Our starting design was an antibody Fv modelled against a bacterial acylphosphatase. Every structure and every shift in binding here was predicted by computation, and none was confirmed by measurement.

The target: MNKRLKITIEGEVQGVSFRYYAKAEADSLGLQGYIKNLPDGSVYVEVEGSDNALSKFVTWCHDGPKHAQVREINVDSVSELKGFKEFEIQFQ

The starting design: VH: QVQLVQSGAEVKKPGASVKVSCKASGYQFTYVYLNWMRQAPGQGLEWMGWIVLVEGNTKYADKFQGRVTFTLDTSISTAYMELSRLRSDDTAVYYCARFRFTAEGATSYWGQGTLVTVSS VL: DVVMTQSPLSLPVTLGQPASISCRSSQSLRDSNGNSYLHWYLQKPGQSPQLLIYKASNRASGVPDRFSGSGSGTDFTLKISRVEAEDVGVYYCMQRLPFTSTFGQGTKLEIK

Computed backbone of the complex, before any changes:
């Protein structure tokens, strides 16, 4: 059964290609949603898929790309789906 | 709505191990950091480490590295902290806690604490 | 290792008066975005700790506005504008750098 996750990632996570590598990871896992930078320096993700794919994606987010330093992650699980068609990078 | 309920008090002898459970209720057990802290009688809080409730990734404070193990059982929404080779100075109240940060604000959820007494 | 130093360790306060607690970190807790990962907790007698302030200056949900936090980098302050009887307890600062956390020694606030 598919779920939707809302993920807030804090730390040195902007300016390190986080969104680019997160899209590559999400695409390889068959996940849909979006990722964007927030004004406070955090990264926000909404992502939908199977529990297995979501688990792998969240695990990747804890490490992030090479130059990221993740300090905090908050993940909220929601059963209601938005029906995203792809995983996209949103720009502010 | 989120509650963390810990197992009951334990009395142990030096050299033994203790396993404290922390059961989550509510909807947010998976995909979060669960922190473990302790507090010796009359002393301050001491961070022991965390477990990420997704794939069981862990971080242990250096002081406890090699003596503490965090595990989880997602089927019953329960995390465990096991501390081995107990000494009398391991007598403390042990806490599990989750910290939740969102755009709307932050909260913390702490278990009620588990007293572990180590005495000969 | 990051060392967190609180002062004072004991803080007797007259009811209705302000209180101020200092926390110093041995390393900067500030990231390149300007956020300082310093949090304040209150542990009331017989209770588990509760979050008061996160990221130096933000009040947690449900925390009265008489509590405020300030500071950045290495030096932080928690202020209570008017101490009430329910504010009695031990106040801890906590740092959260990647992969580690550390509490200060605690500041015991009591009504004199």

Binder residues carry H: or L: for the heavy or light chain, and target residues have no prefix. Numbering runs sequentially along each chain.

The antibody sat across a helix and the neighbouring strands. H:Tyr31 nestled against Leu5, Ser55, Val58 and Val75, while H:Tyr33 met His62. Salt bridges ran from H:Arg98 and H:Arg100 to Asp76, from L:Lys55 to Glu10, and from L:Arg96 to Glu72. Each candidate was made from, and compared with, the best design so far, which we will call the incumbent.

## Candidate 1: H:Val32Asn

There was reason to expect that H:Val32Asn, in CDR-H1, strengthened binding. Valine had only grazed Val75, whereas asparagine rested against it and hydrogen-bonded to its backbone. A short amide probably suited this exposed stretch of strand. The backbone of L:Leu29 also gained a hydrogen bond to Arg71, and the change was carried forward.

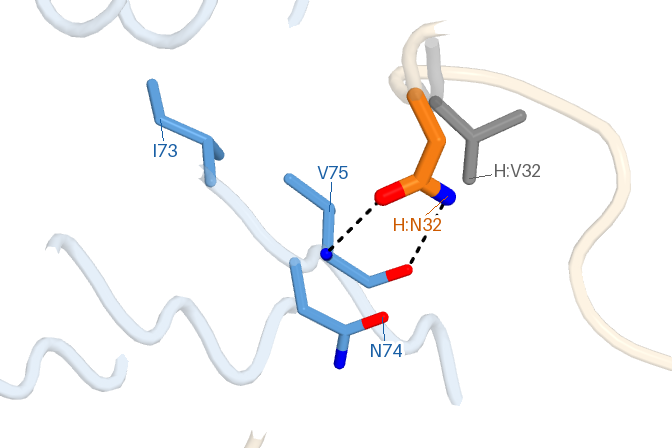
H:Val32Asn, with the old side chain in gray, the new one in orange, and the target's Ile73, Asn74 and Val75 in blue. The close-ups each come from a single predicted structure, whose polar contacts are dashed; the description keeps to bonds found in a majority of the models.

## Candidate 2: H:Glu55Ile

The H:Glu55Ile variant, in CDR-H2, was predicted to bind more tightly than the incumbent. Glutamate had hydrogen-bonded to Thr59 on the helix. Isoleucine lay against His62 instead, perhaps offering its ring a better nonpolar partner. H:Tyr33 lost its hydrogen bond to His62, but the backbone of H:Val54 picked up Thr59. This became the incumbent.

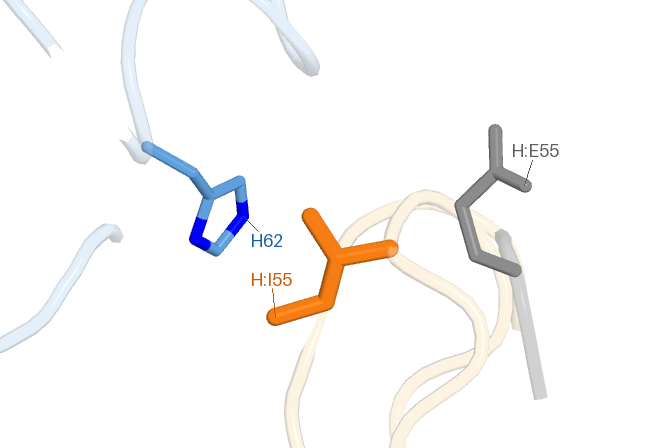
H:Glu55Ile beside His62, with the old binder laid onto the new pose.

## Candidate 3: H:Arg100Gly

Predicted affinity decreased following H:Arg100Gly, in CDR-H3. Arginine had formed a salt bridge with Asp76, while glycine merely brushed Asn74. Losing the charge pair, and possibly loosening the loop, could explain the cost. The arginine stayed.

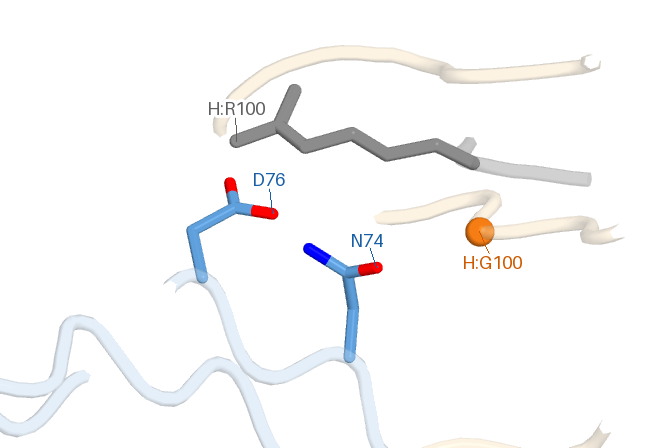
H:Arg100Gly with the target's Asn74 and Asp76.

## Candidate 4: L:Arg96Tyr

We had reason to expect much weaker binding from L:Arg96Tyr, in CDR-L3. Arginine had paired with Glu72, whose charge a neutral ring could not balance. The variant could not be placed reliably, so its contacts were unknown, and it was dropped.

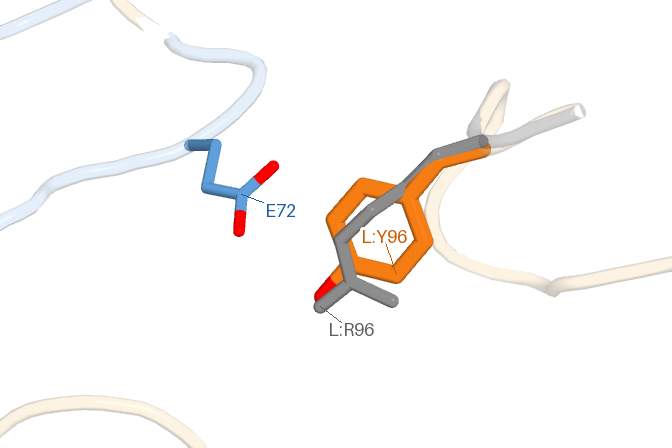
L:Arg96Tyr near Glu72, with the variant laid onto the earlier pose.

## Candidate 5: H:Asn32Tyr

The H:Asn32Tyr variant was modelled as binding far less tightly than the incumbent. The hydrogen bond to the Val75 backbone vanished, the pose shifted, and H:Tyr31 lost touch with Val58. Tyrosine was probably too bulky for the spot, and asparagine was retained.

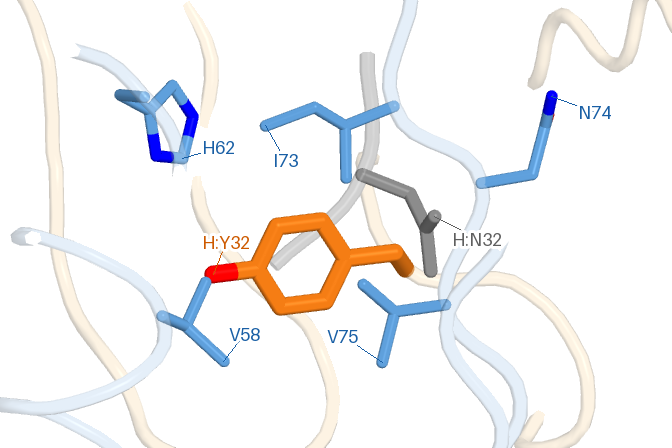
H:Asn32Tyr among the target's Val58, His62, Ile73, Asn74 and Val75.

## Candidate 6: H:Arg98Glu

Computed affinity fell sharply following H:Arg98Glu, in CDR-H3. Arginine had held both the Asp76 side chain and the Val75 backbone, but glutamate found no lasting partner. Placing one acid near another plausibly turned attraction into repulsion. The incumbent stood.

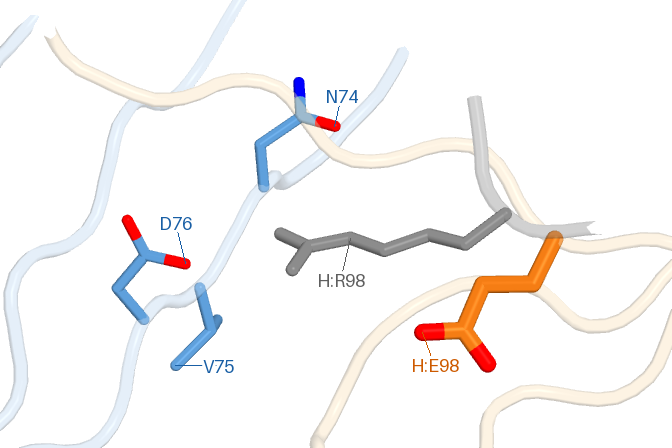
H:Arg98Glu alongside the target's Asn74, Val75 and Asp76.

## Candidate 7: L:Asn35Tyr

L:Asn35Tyr, in CDR-L1, was expected to weaken binding greatly. Asparagine had hydrogen-bonded to the backbone of Asp40, in a target loop. Tyrosine bonded to the Pro39 backbone instead and leaned on Asp40 and Gly41, while L:Asn33 lost its bond to Gly11. With contacts both gained and lost, the size of the drop had no clear explanation. The change was discarded.

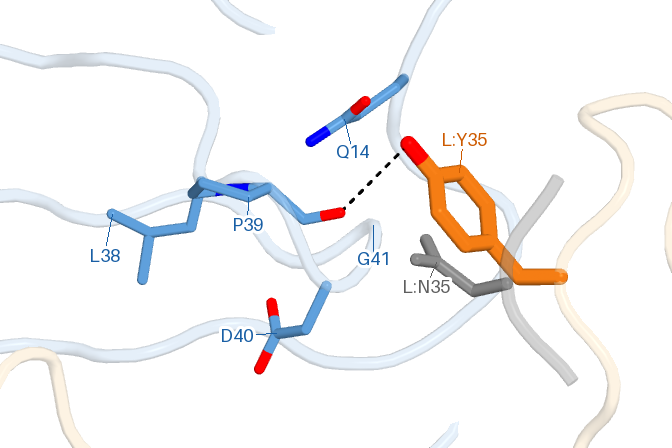
L:Asn35Tyr near Pro39, Asp40 and Gly41, with the old binder laid onto the new pose.

## Candidate 8: L:Arg96Ser

The L:Arg96Ser variant was predicted to bind much less tightly than the incumbent. No trustworthy pose emerged. Since a small neutral residue fared like a large one, the missing salt bridge to Glu72 seemed a likelier cause than crowding. Arginine remained.

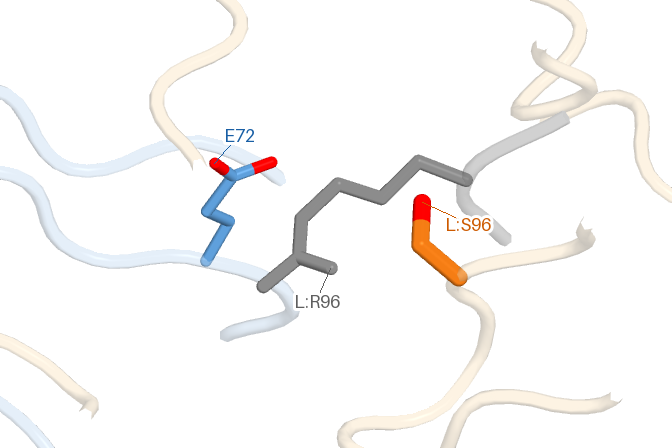
L:Arg96Ser with the target's Glu72.

## Candidate 9: L:Lys55Asn

Modelled affinity dropped steeply following L:Lys55Asn, in CDR-L2. In the incumbent, lysine bridged both Glu10 and Asp40, whereas asparagine made no consistent contact. These acids apparently called for reach and positive charge, and lysine was kept.

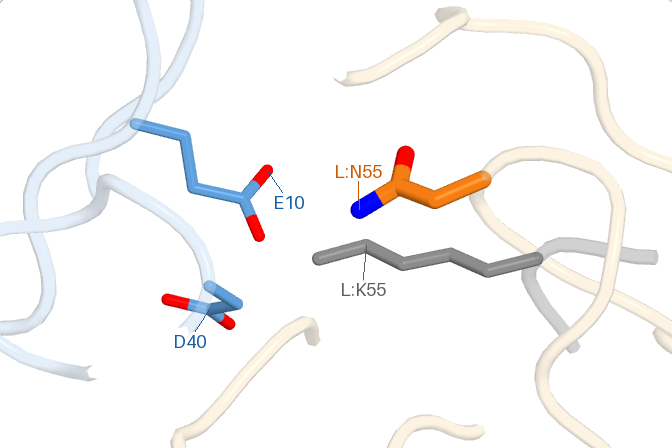
L:Lys55Asn with the target's Glu10 and Asp40.

## Candidate 10: L:Tyr37His

There was reason to expect that L:Tyr37His, in CDR-L1, made binding neither stronger nor weaker. Both rings only skimmed Glu10 and Arg71, so there was probably little to gain or lose between them. The incumbent kept its tyrosine.

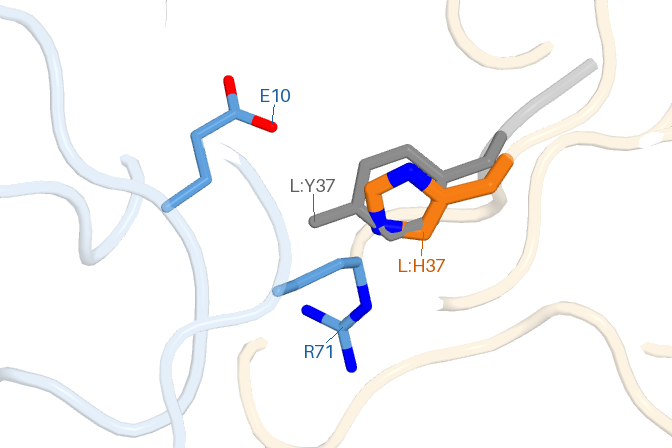
L:Tyr37His beside the target's Glu10 and Arg71.

## Candidate 11: L:Arg96Gln

The L:Arg96Gln variant was computed to bind far less tightly than the incumbent. Glutamine hydrogen-bonded to Glu72, and its backbone bonded to Arg71, yet the salt bridge was gone. Together with tyrosine and serine, this suggested that the charge itself mattered. The change was set aside.

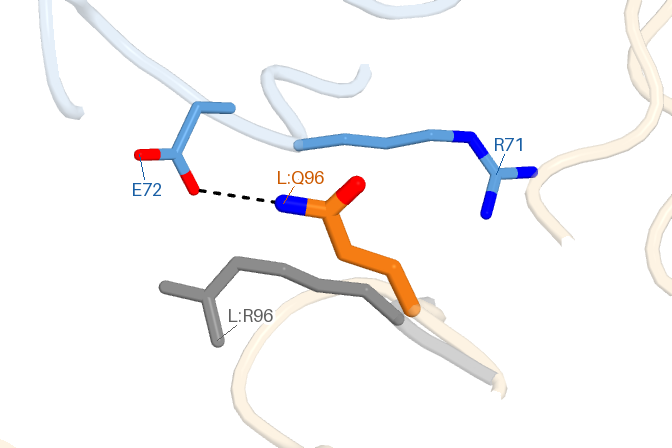
L:Arg96Gln near Arg71 and Glu72, with the old binder laid onto the new pose.

## Candidate 12: H:Tyr31Arg

Predicted affinity decreased following H:Tyr31Arg, in CDR-H1. Tyrosine had covered Leu5, Ser55, Val58 and Val75, where helix met strands. Arginine turned to Asp76 instead, and the pose moved. The new salt bridge apparently did not repay leaving that largely nonpolar patch, so tyrosine stayed.

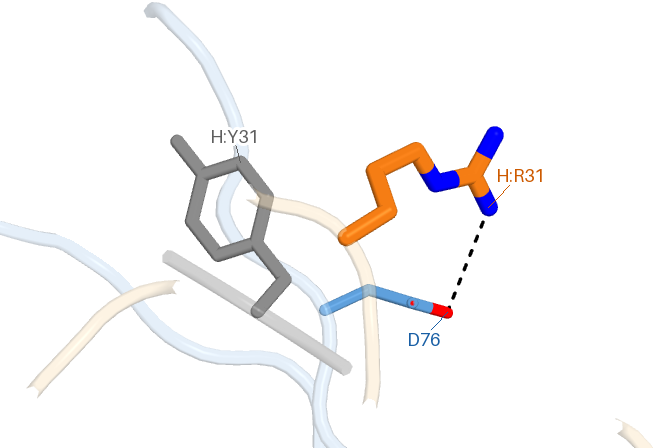
H:Tyr31Arg near Asp76, with the old binder laid onto the new pose.

## Candidate 13: L:Pro98Gln

We had reason to expect that L:Pro98Gln, in CDR-L3, made binding much weaker. Proline had rested on Arg71. Glutamine hydrogen-bonded to Gln69, while heavy-chain contacts with Thr59, His62 and Val75 slipped away. Proline's rigid ring may have shaped the loop in a way that seated both chains. It was retained.

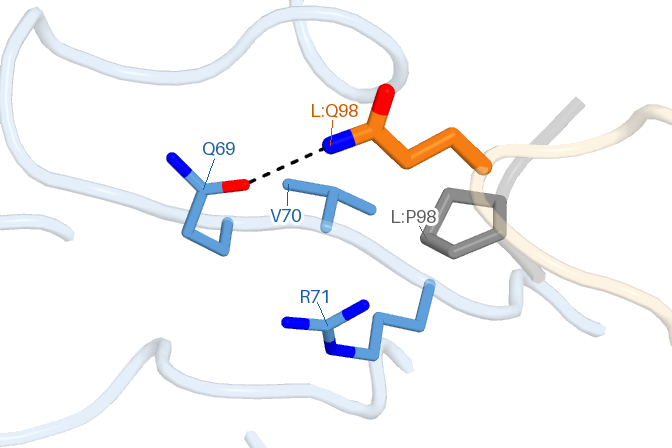
L:Pro98Gln near Gln69, Val70 and Arg71, with the old binder laid onto the new pose.

## Candidate 14: H:Tyr31Leu

The H:Tyr31Leu variant was predicted to bind much less tightly than the incumbent. It gave no dependable pose from which to read contacts. Considered alongside arginine, it suggested that the patch around Val58 and Val75 preferred a broad aromatic ring, and that hydrophobicity alone fell short. The incumbent held.

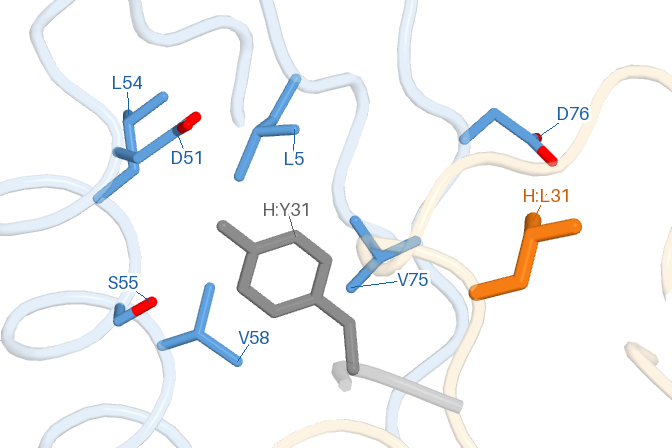
H:Tyr31Leu near Leu5, Ser55, Val58 and Val75, with the variant laid onto the earlier pose.

## Candidate 15: L:Ser101Arg

Computed affinity rose sharply following L:Ser101Arg, in CDR-L3. Serine had made no stable contact, but arginine reached Glu72 and joined L:Arg96 in pairing with it. CDR-H3 also adjusted: H:Thr102 left Thr8, H:Ala103 bonded to Thr8 through its backbone and lay against Tyr44, and H:Glu104 formed a salt bridge with Lys6. The added charge pair and these indirect gains may both have contributed. This became the incumbent.

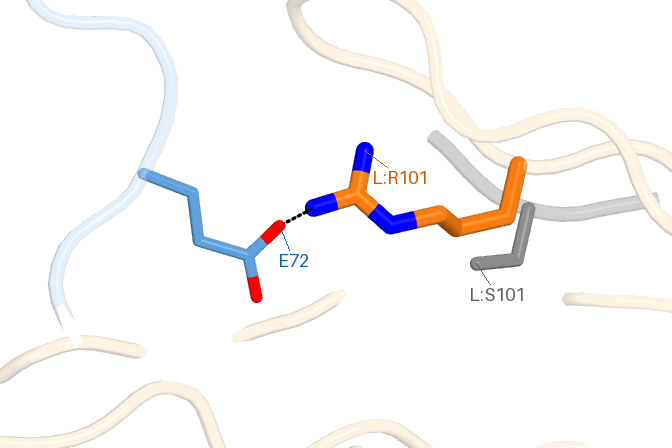
L:Ser101Arg with the target's Glu72.

## Candidate 16: H:Tyr33Trp

H:Tyr33Trp, in CDR-H1, was expected to leave binding about the same. Tryptophan lay against His62 and Glu72 just as tyrosine had, so the larger ring seemed to add nothing. Tyrosine remained.

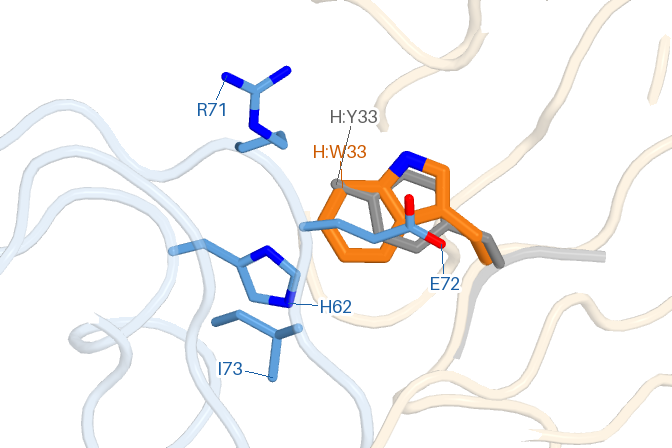
H:Tyr33Trp among the target's His62, Arg71, Glu72 and Ile73.

## What the predictions favored

The best design overall was candidate 15, which combined H:Val32Asn, H:Glu55Ile and L:Ser101Arg. Its interface was modelled with confidence, and it was predicted to bind far better than the start.

Its sequence: VH: QVQLVQSGAEVKKPGASVKVSCKASGYQFTYNYLNWMRQAPGQGLEWMGWIVLVIGNTKYADKFQGRVTFTLDTSISTAYMELSRLRSDDTAVYYCARFRFTAEGATSYWGQGTLVTVSS VL: DVVMTQSPLSLPVTLGQPASISCRSSQSLRDSNGNSYLHWYLQKPGQSPQLLIYKASNRASGVPDRFSGSGSGTDFTLKISRVEAEDVGVYYCMQRLPFTRTFGQGTKLEIK

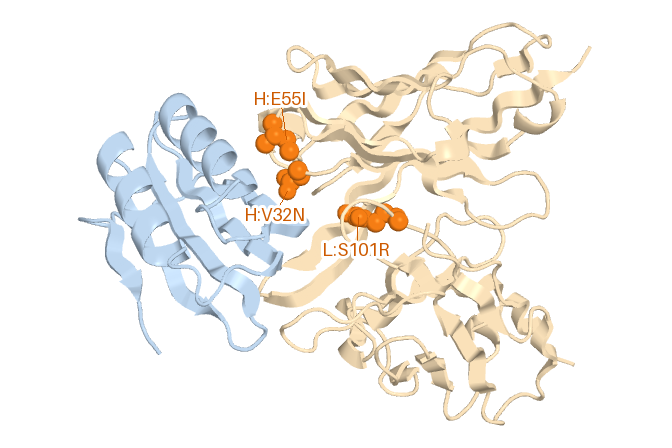
The whole final complex, with the target in pale blue, the binder in pale orange, and side chains differing from the start as orange spheres.

Above all, the predictions favored long, positively charged side chains facing the target's acids: H:Arg98 and H:Arg100 at Asp76, L:Lys55 at Glu10 and Asp40, L:Arg96 at Glu72 and, in the final design, Glu10, and L:Arg101 at Glu72.

Along the helix they favored aromatic and nonpolar surfaces, with H:Tyr31 over the patch around Val58, and H:Ile55 and either tyrosine or tryptophan at H:33 against His62. Where the target offered its backbone, they preferred short amides, H:Asn32 at Val75 and L:Asn35 at Asp40. Beside Arg71 they favored keeping L:Pro98, while L:37 accepted either tyrosine or histidine.

They argued against removing or reversing those positive charges, swapping the short amides for bulky rings, or giving up the ring of H:Tyr31, even in exchange for a new salt bridge.